The target was the cytoplasmic chaperone TorD from Bacillaceae.

Target sequence: MQMIDQKVDTQLDTEQIEIHMARKSFYQLFHLLLSKPFTLETYKEIQEGGNIEGLLDLDQGGKLLYDFFKSEHIEESLQLARDDYFRLFIGPYSLPAPPWESVYRGKEHALFDFPTFEVRQLFQQFGLEIEKKPNQHVEAEDHIAFELEFMILLIEKTLQEKNEKTRRTLLMGQKDMVDKHLALWMPQFTGDIKNNASSTLFLGIADLLDGFIKFDSQVLNELLS

Starting nanobody (VHH), numbered sequentially along the chain: EVQLLESGGGEVQPGGSLRLSCAASGFTFSSYDMSWYRQAPGKQREWVSHIDDDGEIYYAESVKGRFTISRDNAKNTLYLQMSSLRAEDTAVYYCARFRSSIVMTIDVWGQGTLVTVKP

Folding the sequences together gives this model.
């Protein structure tokens, strides 16, 4: 990493570190739950992470997630969550809850419209690009998994960055992703999930995710003020 | 040039068995996640089973224990072994290829093969 001309470094205080760690934990949770079909391994990782009790204090979505992770019928609950994942995000023809920003905001409701390219430019601004596998078609950067991963990576960089000017630039990138992208389609995406999901996992995600994005927009406004 | 061709459908009595095949061509089969879907008359197409390029296997609850998905990468073929068939399994069965394992998007469909379970 190249040094910036300004040599003044400031450390985040304890409260600031706790805020960023909490923000990162929520983005990691949503990324984990929305990027792959839900498994017993994932269930145990979240259970062993130790913060399930805090879900009860958040909102209706938090209670639904708590109920999912405390279910006495784990195998049945997991199967319902897997069925929802494949039906909501992987179905034929038009998807019940398409997981790309461009489907909601683009002129033609299709991939590779202006939101895809805006997200790509934002990735490039921070030296990020999607890892390509051989013999694969181009990925759309505005998929929920990639937008969430961008937030996780920039929060991690913010926690490690000592230069205040560089840290502020990282926060501005996070605000751009939240305000100019995530917040503009989360109400519709989570509404589609809520209207079509059967599992308490995805009903809970739908309620909690939209509220969290709105909350994080305000957190970022305060951090940048 | 990417193609998926299903075969093996037909009529069967309840409790019977069928084996569906999906012949793949025009791509490196072993590098792609694959699924079976089905569409019953008057209903939306629904997921049946999925196999990752790493070999992890998933089933819809309605077919778990009765259907077995497998792949033969040397023959570029996806299989669905169906047993204990029921009337509600009557459907056109489709083979599907996924674009990426990280972003689970179907980008190729087969033409389908009809399975009829007579009452």
């Amino acid at each position: 990493m190249q040094m910036i001309d300004q040599k003044v470094d400031t450390q985040l205080d304890t409260e600031q570190i706790e805020i960023h760690m909490a923000r990162k934990s929520f983005y990691q949770l949503f990324h984990l739950l929305l990027s792959k079909p839900f498994t017993l391994e994932t269930y145990k990782e979240i259970q062993e992470g130790g913060n399930i009790e805090g879900l009860l204090d958040l909102d209706q979505g938090g209670k639904l997630l708590y109920d999912f992770f405390k279910s006495e019928h784990i195998e049945e609950s997991l199967q319902l969550a897997r069925d929802d994942y494949f039906r909501l995000f992987i179905g034929p023809y038009s998807l019940p809850a398409p997981p790309w920003e461009s489907v909601y905001r683009g002129k033609e409701h299709a991939l590779f419209d202006f939101p895809t390219f805006e997200v790509r430019q934002l990735f490039q601004q921070f030296g990020l690009e999607i890892e390509k596998k051989p013999n694969q078609h181009v990925e759309a950067e505005d998929h929920i998994a990639f937008e969430l991963e961008f937030m996780i990576l920039l929060i991690e960089k913010t926690l490690q960055e000592k230069n205040e000017k560089t840290r502020r630039t990282l926060l501005m990138g996070q605000k751009d992703m939240v305000d100019k992208h995530l917040a503009l389609w989360m109400p519709q995406f989570t509404g589609d999930i809520k209207n079509n999901a059967s599992s308490t996992l995805f009903l809970g995600i739908a309620d909690l995710l939209d509220g969290f994005i709105k909350f994080d927009s305000q957190v970022l406004n305060e951090l940048l003020s | 040039e990417v193609q998926l061709l299903e075969s093996g459908g037909g009529e069967v009595q309840p409790g019977g068995s069928l084996r569906l095949s999906c012949a793949a061509s025009g791509f490196t089969f072993s590098s792609y996640d694959m699924s079976w879907y089905r569409q019953a008359p008057g209903k939306q197409r629904e997921w049946v089973s999925h196999i990752d390029d790493d070999g992890e296997i998933y089933y819809a609850e309605s077919v778990k224990g009765r259907f077995t998905i497998s792949r033969d990468n040397a023959k570029n073929t996806l299989y669905l072994q169906m047993s204990s068939l029921r009337a509600e399994d009557t459907a056109v069965y489709y083979c599907a290829r996924f674009r990426s394992s990280i972003v689970m998007t179907i980008d190729v469909w087969g033409q389908g093969t009809l399975v009829t379970v007579k009452p």

All structures and binding outcomes here were predicted, with no affinity measurements behind them.

## Variant 1: Y58F

Tyr58, in the binder's CDR2, rested against target Pro37, Arg82 and Phe86. Removing its hydroxyl was computed to be favorable, and Y58F entered the baseline. Phe58 kept those contacts and also reached target Thr39. The ring probably supplied the useful packing, while the hydroxyl had no evident hydrogen-bond partner on the target.

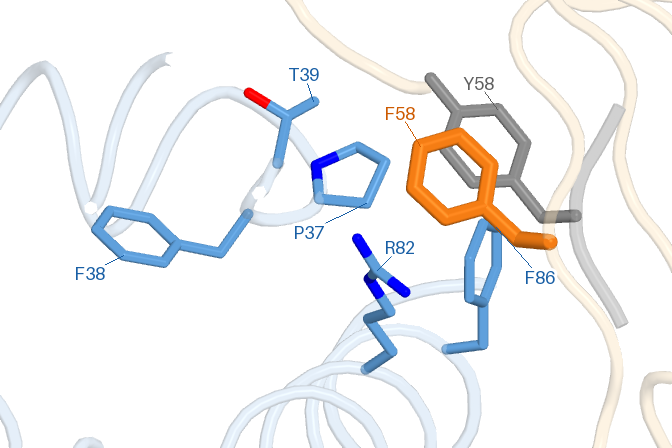
Y58F, with the old side chain in gray, the new one in orange, and target residues including Pro37, Thr39, Arg82 and Phe86 in blue. Throughout, dashed lines are the polar contacts of just the one model drawn; the text counts only contacts that most of the models share.

## Variant 2: T105L

Thr105 in CDR3 lay against target Trp100. With leucine there, predicted affinity was far lower, and the change was dropped. The binder could no longer be placed reliably on the target. Leucine often suits an aromatic neighbor, but here it may have been too large, or the loop may have depended on threonine's shape.

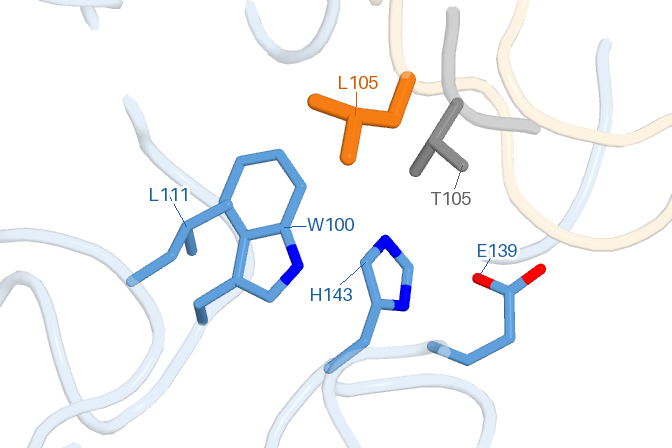
T105L beside target Trp100, Leu111, Glu139 and His143.

## Variant 3: R99L

Arg99 in CDR3 touched target His137 and Glu139, formed a salt bridge with the latter, and hydrogen-bonded to the backbone of His137 and Val138. The leucine variant was superior by the score and became the baseline.

Leu99 lay against target Gln136, His137 and Glu139. Binder Ser100 took over from Ser101 in hydrogen-bonding to Glu139, and backbone hydrogen bonds linked binder Ser31 to target Lys133 and binder Ser101 to target Lys36. Exposed salt bridges compete with water, so compact packing and the rearranged bonds may have outweighed the loss.

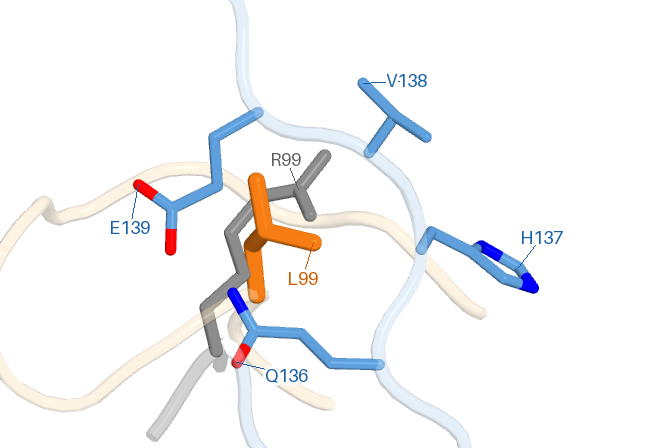
R99L with target Gln136, His137, Val138 and Glu139.

## Variant 4: R97S

Arg97, at the base of CDR3, only grazed target Asn135, Gln136 and His137. Serine was strongly disfavored by the calculation, and the baseline stood. Ser97 made no consistent target contact, binder Leu99 lost target Glu139, and the recently gained bonds to target Lys133 and Lys36 disappeared. These wider losses suggested that arginine helped position the binding loops.

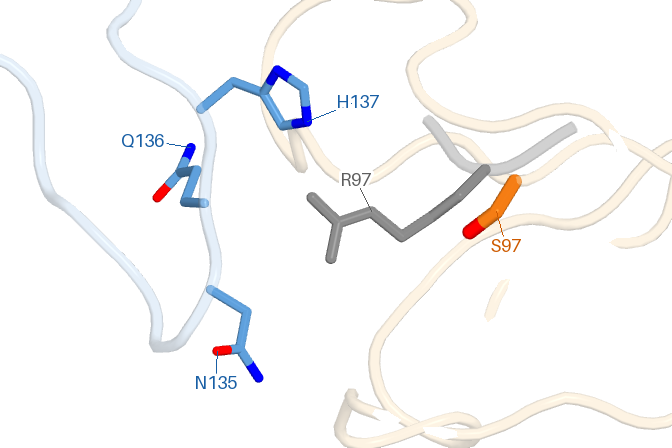
R97S near target Asn135, Gln136 and His137.

## Variant 5: Y32L/F98V/I106P

Tyr32 in CDR1 contacted target Lys133, while Phe98 and Ile106 in CDR3 both met target Ile90. The combination was far inferior by the score and was discarded. It gave no dependable model of the complex. Smaller side chains may have left Ile90 poorly covered, and proline may have distorted CDR3, but the effects could not be separated.

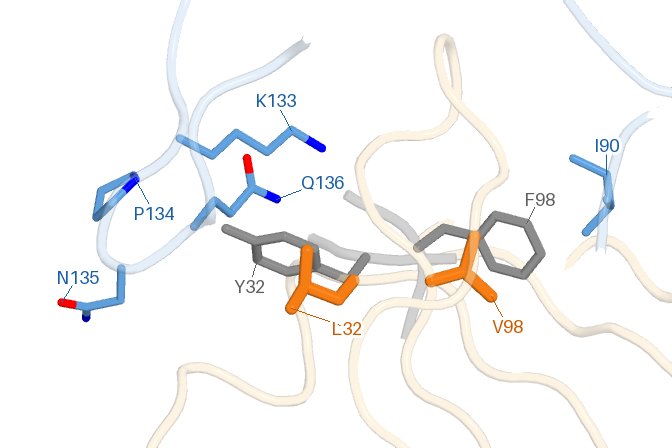
Y32L/F98V with target Ile90 and the stretch from Lys133 to Gln136.

## Variant 6: F58R

In the baseline, binder Phe58 touched target Pro37, Thr39 and Arg82. Arginine was computed to be highly unfavorable, so phenylalanine stayed. The binding geometry became uncertain. Losing the ring against Pro37 was a plausible cause, perhaps compounded by placing a positive charge near Arg82.

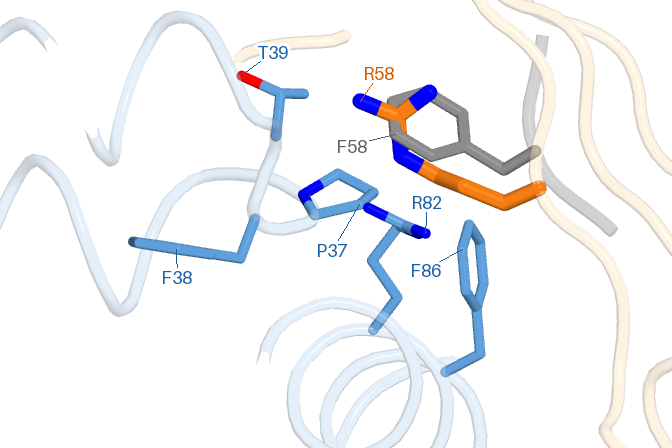
F58R among target Pro37, Thr39, Arg82 and Phe86.

## Variant 7: S35W

The binder's Ser35, in CDR1, made only marginal contact with target Phe86. Predicted affinity was much lower with tryptophan, which was not retained. No trustworthy bound arrangement emerged. The bulky indole probably crowded its surroundings, since a light contact need not mean there is room to fill.

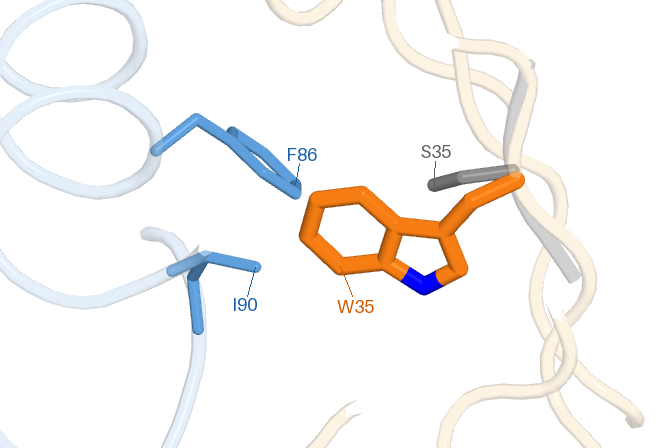
S35W laid onto the earlier design's pose, with target Phe86 and Ile90.

## Variant 8: D107S

Asp107 in CDR3 sat against target His137 and hydrogen-bonded to it. The calculation heavily disfavored serine, leaving the baseline unchanged. The complex could not be modelled with confidence. Serine can also form hydrogen bonds, but it may have lacked the reach or charge needed beside this histidine.

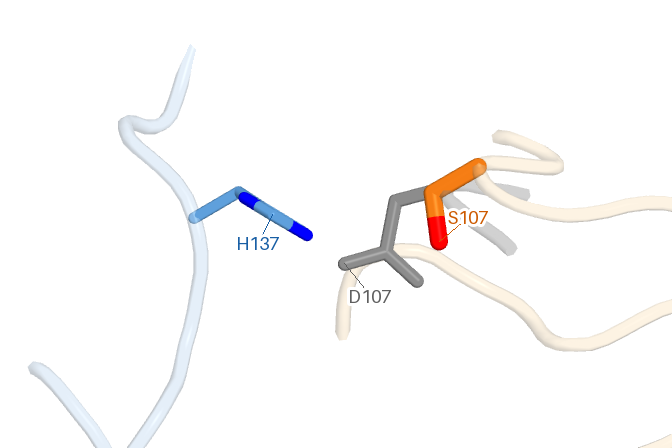
D107S next to target His137.

## Variant 9: D107Y

The same binder aspartate, with its bond to target His137, was changed to tyrosine. This variant was far inferior by the score and was set aside. Its placement on the target was unresolved. A longer, aromatic side chain apparently could not stand in for the compact carboxylate either.

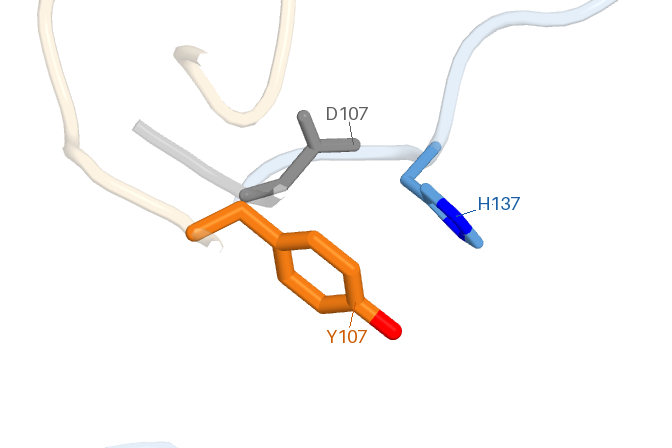
D107Y next to target His137.

## Variant 10: S100D

The binder's Ser100, in CDR3, hydrogen-bonded to target Glu139. With aspartate, predicted affinity was much higher, and S100D joined Y58F/R99L in the baseline.

Asp100 lay against target Lys133, formed a salt bridge with it, and made backbone hydrogen bonds with Lys133 and Gln136. Binder Val2 reached target Asn135, binder Tyr32 bonded to Gln136, and binder Ser101 returned to Glu139. The backbone bonds of binder Ser31 and Ser101 to target Lys133 and Lys36 were lost. Pairing with the lysine likely anchored this target loop and helped the surrounding contacts form.

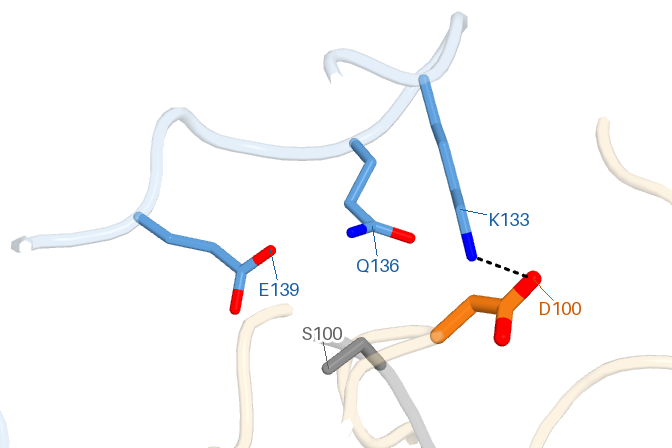
S100D with target Lys133, Gln136 and Glu139.

## Variant 11: E56D/T105S/I106P

Glu56 in CDR2 contacted target Thr39. In CDR3, Thr105 brushed target Trp100 and His143, and Ile106 met target Ile90. Together the changes were computed to be very unfavorable, and none was kept. No reliable binding mode was found. I106P, shared with variant 5, was a suspect because proline restricts the backbone and removes an amide hydrogen, but it was never tested alone.

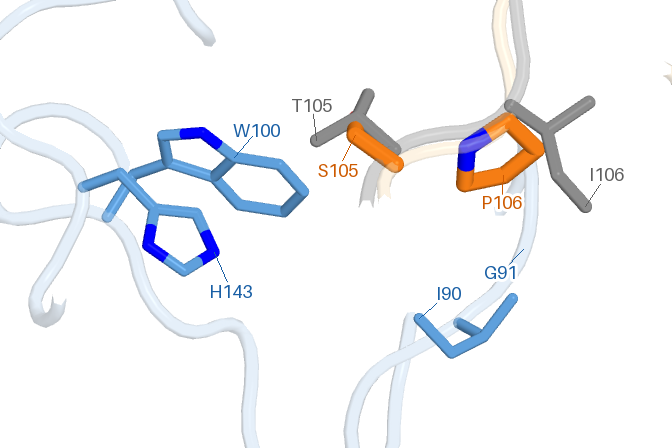
T105S/I106P with target Ile90, Gly91, Trp100 and His143.

## Variant 12: E56W

Here binder Glu56, the neighbor of target Thr39, was changed on its own. Tryptophan was strongly disfavored by the calculation, and the baseline held. Trp56 met target Glu41 instead, binder Glu61 came close to the similarly charged target Asp83, and binder Val2 lost target Asn135. The large ring may have shifted the whole binder, with costs far from the changed position.

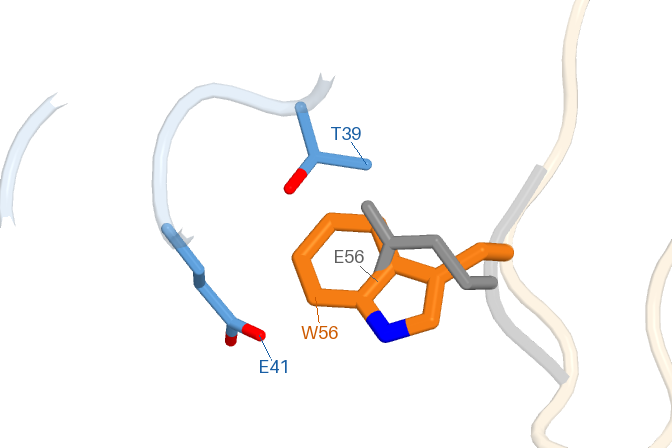
E56W near target Thr39 and Glu41.

## Variant 13: D107A

Binder Asp107 still touched target His137 in this baseline, though without the earlier hydrogen bond. Alanine gave far lower predicted affinity and was rejected. The bound orientation was again uncertain. Taken with serine and tyrosine, this suggested a need for the carboxylate, whether to face His137 or to support the shape of CDR3.

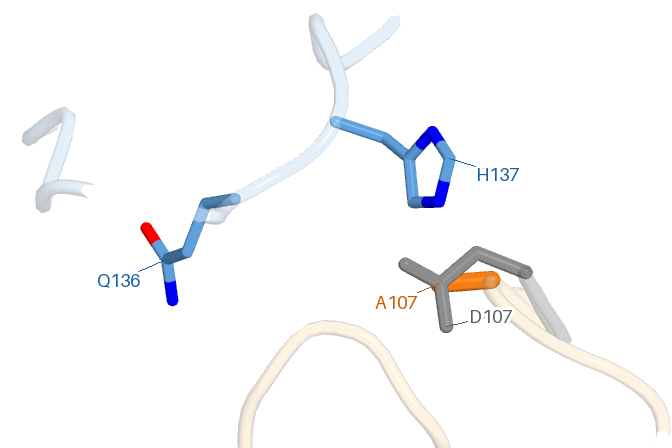
D107A beside target Gln136 and His137.

## Variant 14: F58E

Binder Phe58 now rested on target Pro37 and Arg82. The glutamate variant was greatly inferior by the score and went no further. Although glutamate could in principle pair with Arg82, no convincing complex resulted. Since both charges fared badly here, loss of the nonpolar ring was the simplest explanation.

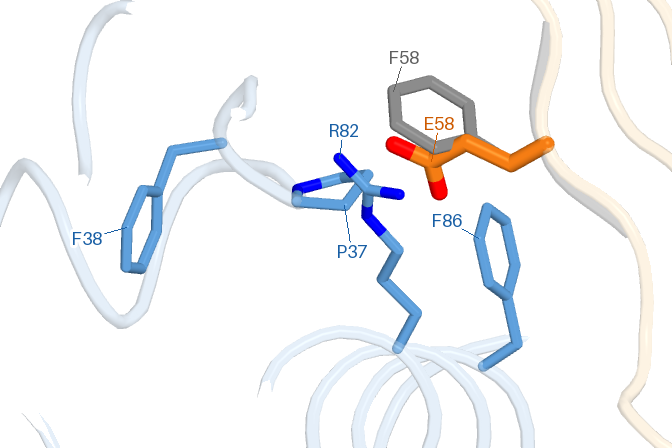
F58E laid onto the earlier design's pose, with target Pro37, Phe38, Arg82 and Phe86.

## Variant 15: V103S

Val103 in CDR3 nestled against target His143, Ala145 and Phe146. Serine was computed to be markedly unfavorable, and valine remained.

Ser103 still touched His143 and Phe146, and gained a hydrogen bond to target Glu139 and a backbone one to His143. However, it lost Ala145, while binder Val2 left target Asn135, and binder Tyr32 and Asp100 lost hydrogen bonds to target Gln136 and Lys133, respectively. The new polar bonds apparently did not repay the lost hydrophobic fit and the disturbance elsewhere.

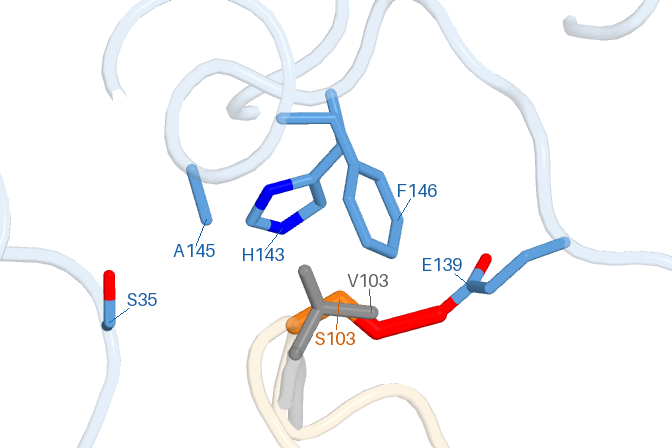
V103S with target Glu139, His143, Ala145 and Phe146.

## Variant 16: L99I

Leu99 in CDR3 lay against target Gln136 and Glu139. Predicted affinity was essentially unchanged with isoleucine, and the baseline kept leucine. Ile99 touched the same residues, suggesting that the site accepted either branching pattern in a side chain of this size.

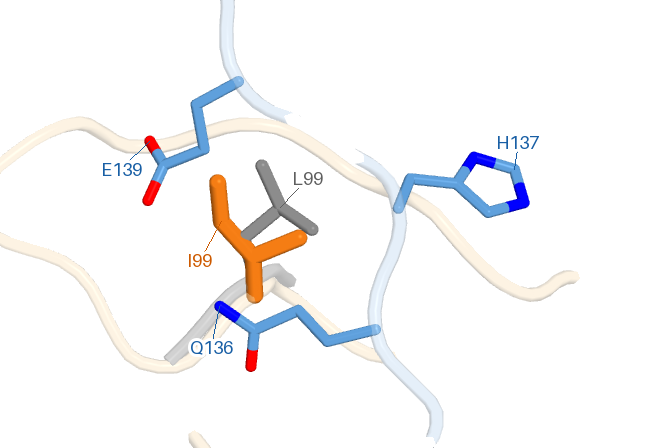
L99I with target Gln136, His137 and Glu139.

## Variant 17: Y59D/I102S/M104F

Tyr59 in CDR2 made a backbone hydrogen bond with target Gln79. In CDR3, Ile102 touched target Phe146, and Met104 sat among target Lys36, Pro37, Tyr85 and Phe86. The calculation favored the combination, which became the baseline.

Asp59 preserved the backbone bond, and Ser102 only skimmed target Ser35, Phe146 and Glu149. Phe104 kept methionine's partners and added target Ile90. Fuller packing of this aromatic pocket was a plausible reason for the gain, but no variant isolated any of the three changes.

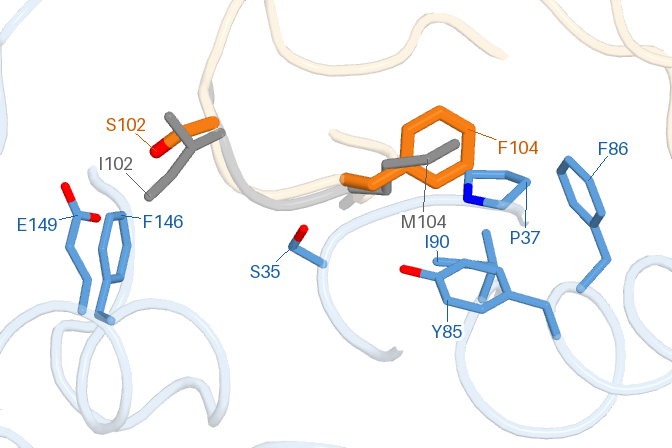
I102S/M104F with target Ser35, Pro37, Tyr85, Phe86, Ile90, Phe146 and Glu149.

## The resulting design

The best design overall was variant 17, carrying Y58F/Y59D/R99L/S100D/I102S/M104F. Its predicted affinity was far higher than that of the starting nanobody, and its interface was modelled with confidence.

Final sequence: EVQLLESGGGEVQPGGSLRLSCAASGFTFSSYDMSWYRQAPGKQREWVSHIDDDGEIFDAESVKGRFTISRDNAKNTLYLQMSSLRAEDTAVYYCARFLDSSVFTIDVWGQGTLVTVKP

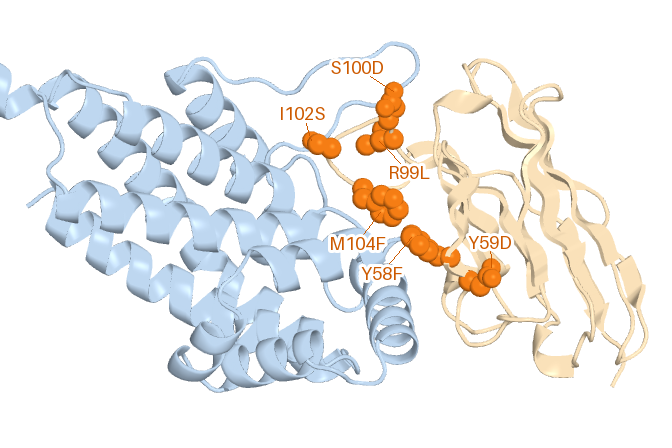
The whole final complex, with the target in pale blue, the binder in pale orange, and side chains that differ from the start as orange spheres.

## What the predictions favored against TorD

The predictions favored hydrophobic coverage of target Pro37, Tyr85, Phe86 and Ile90. The binder supplied it through aromatic residues at 58, 98 and 104 and isoleucine at 106, although only position 58 was tested alone. Binder Trp47 and His50 also met Phe86, and framework Arg45 and Trp109 covered target Pro92, but these were never varied. At binder position 103, nonpolar valine suited target His143 and Phe146 much better than serine.

Along the target loop from Lys133 to Glu139, the calculation preferred a binder with aspartate at 100 to pair with Lys133, leucine or isoleucine at 99, arginine retained at 97, and aspartate at 107 beside His137.

The binder changes to avoid, by these predictions, were a charge of either sign at 58, tryptophan at 35 or 56, leucine at 105, serine at 97 or 103, and loss of the carboxylate at 107. Both combinations containing proline at 106 were also strongly disfavored, though proline's own share remained unknown.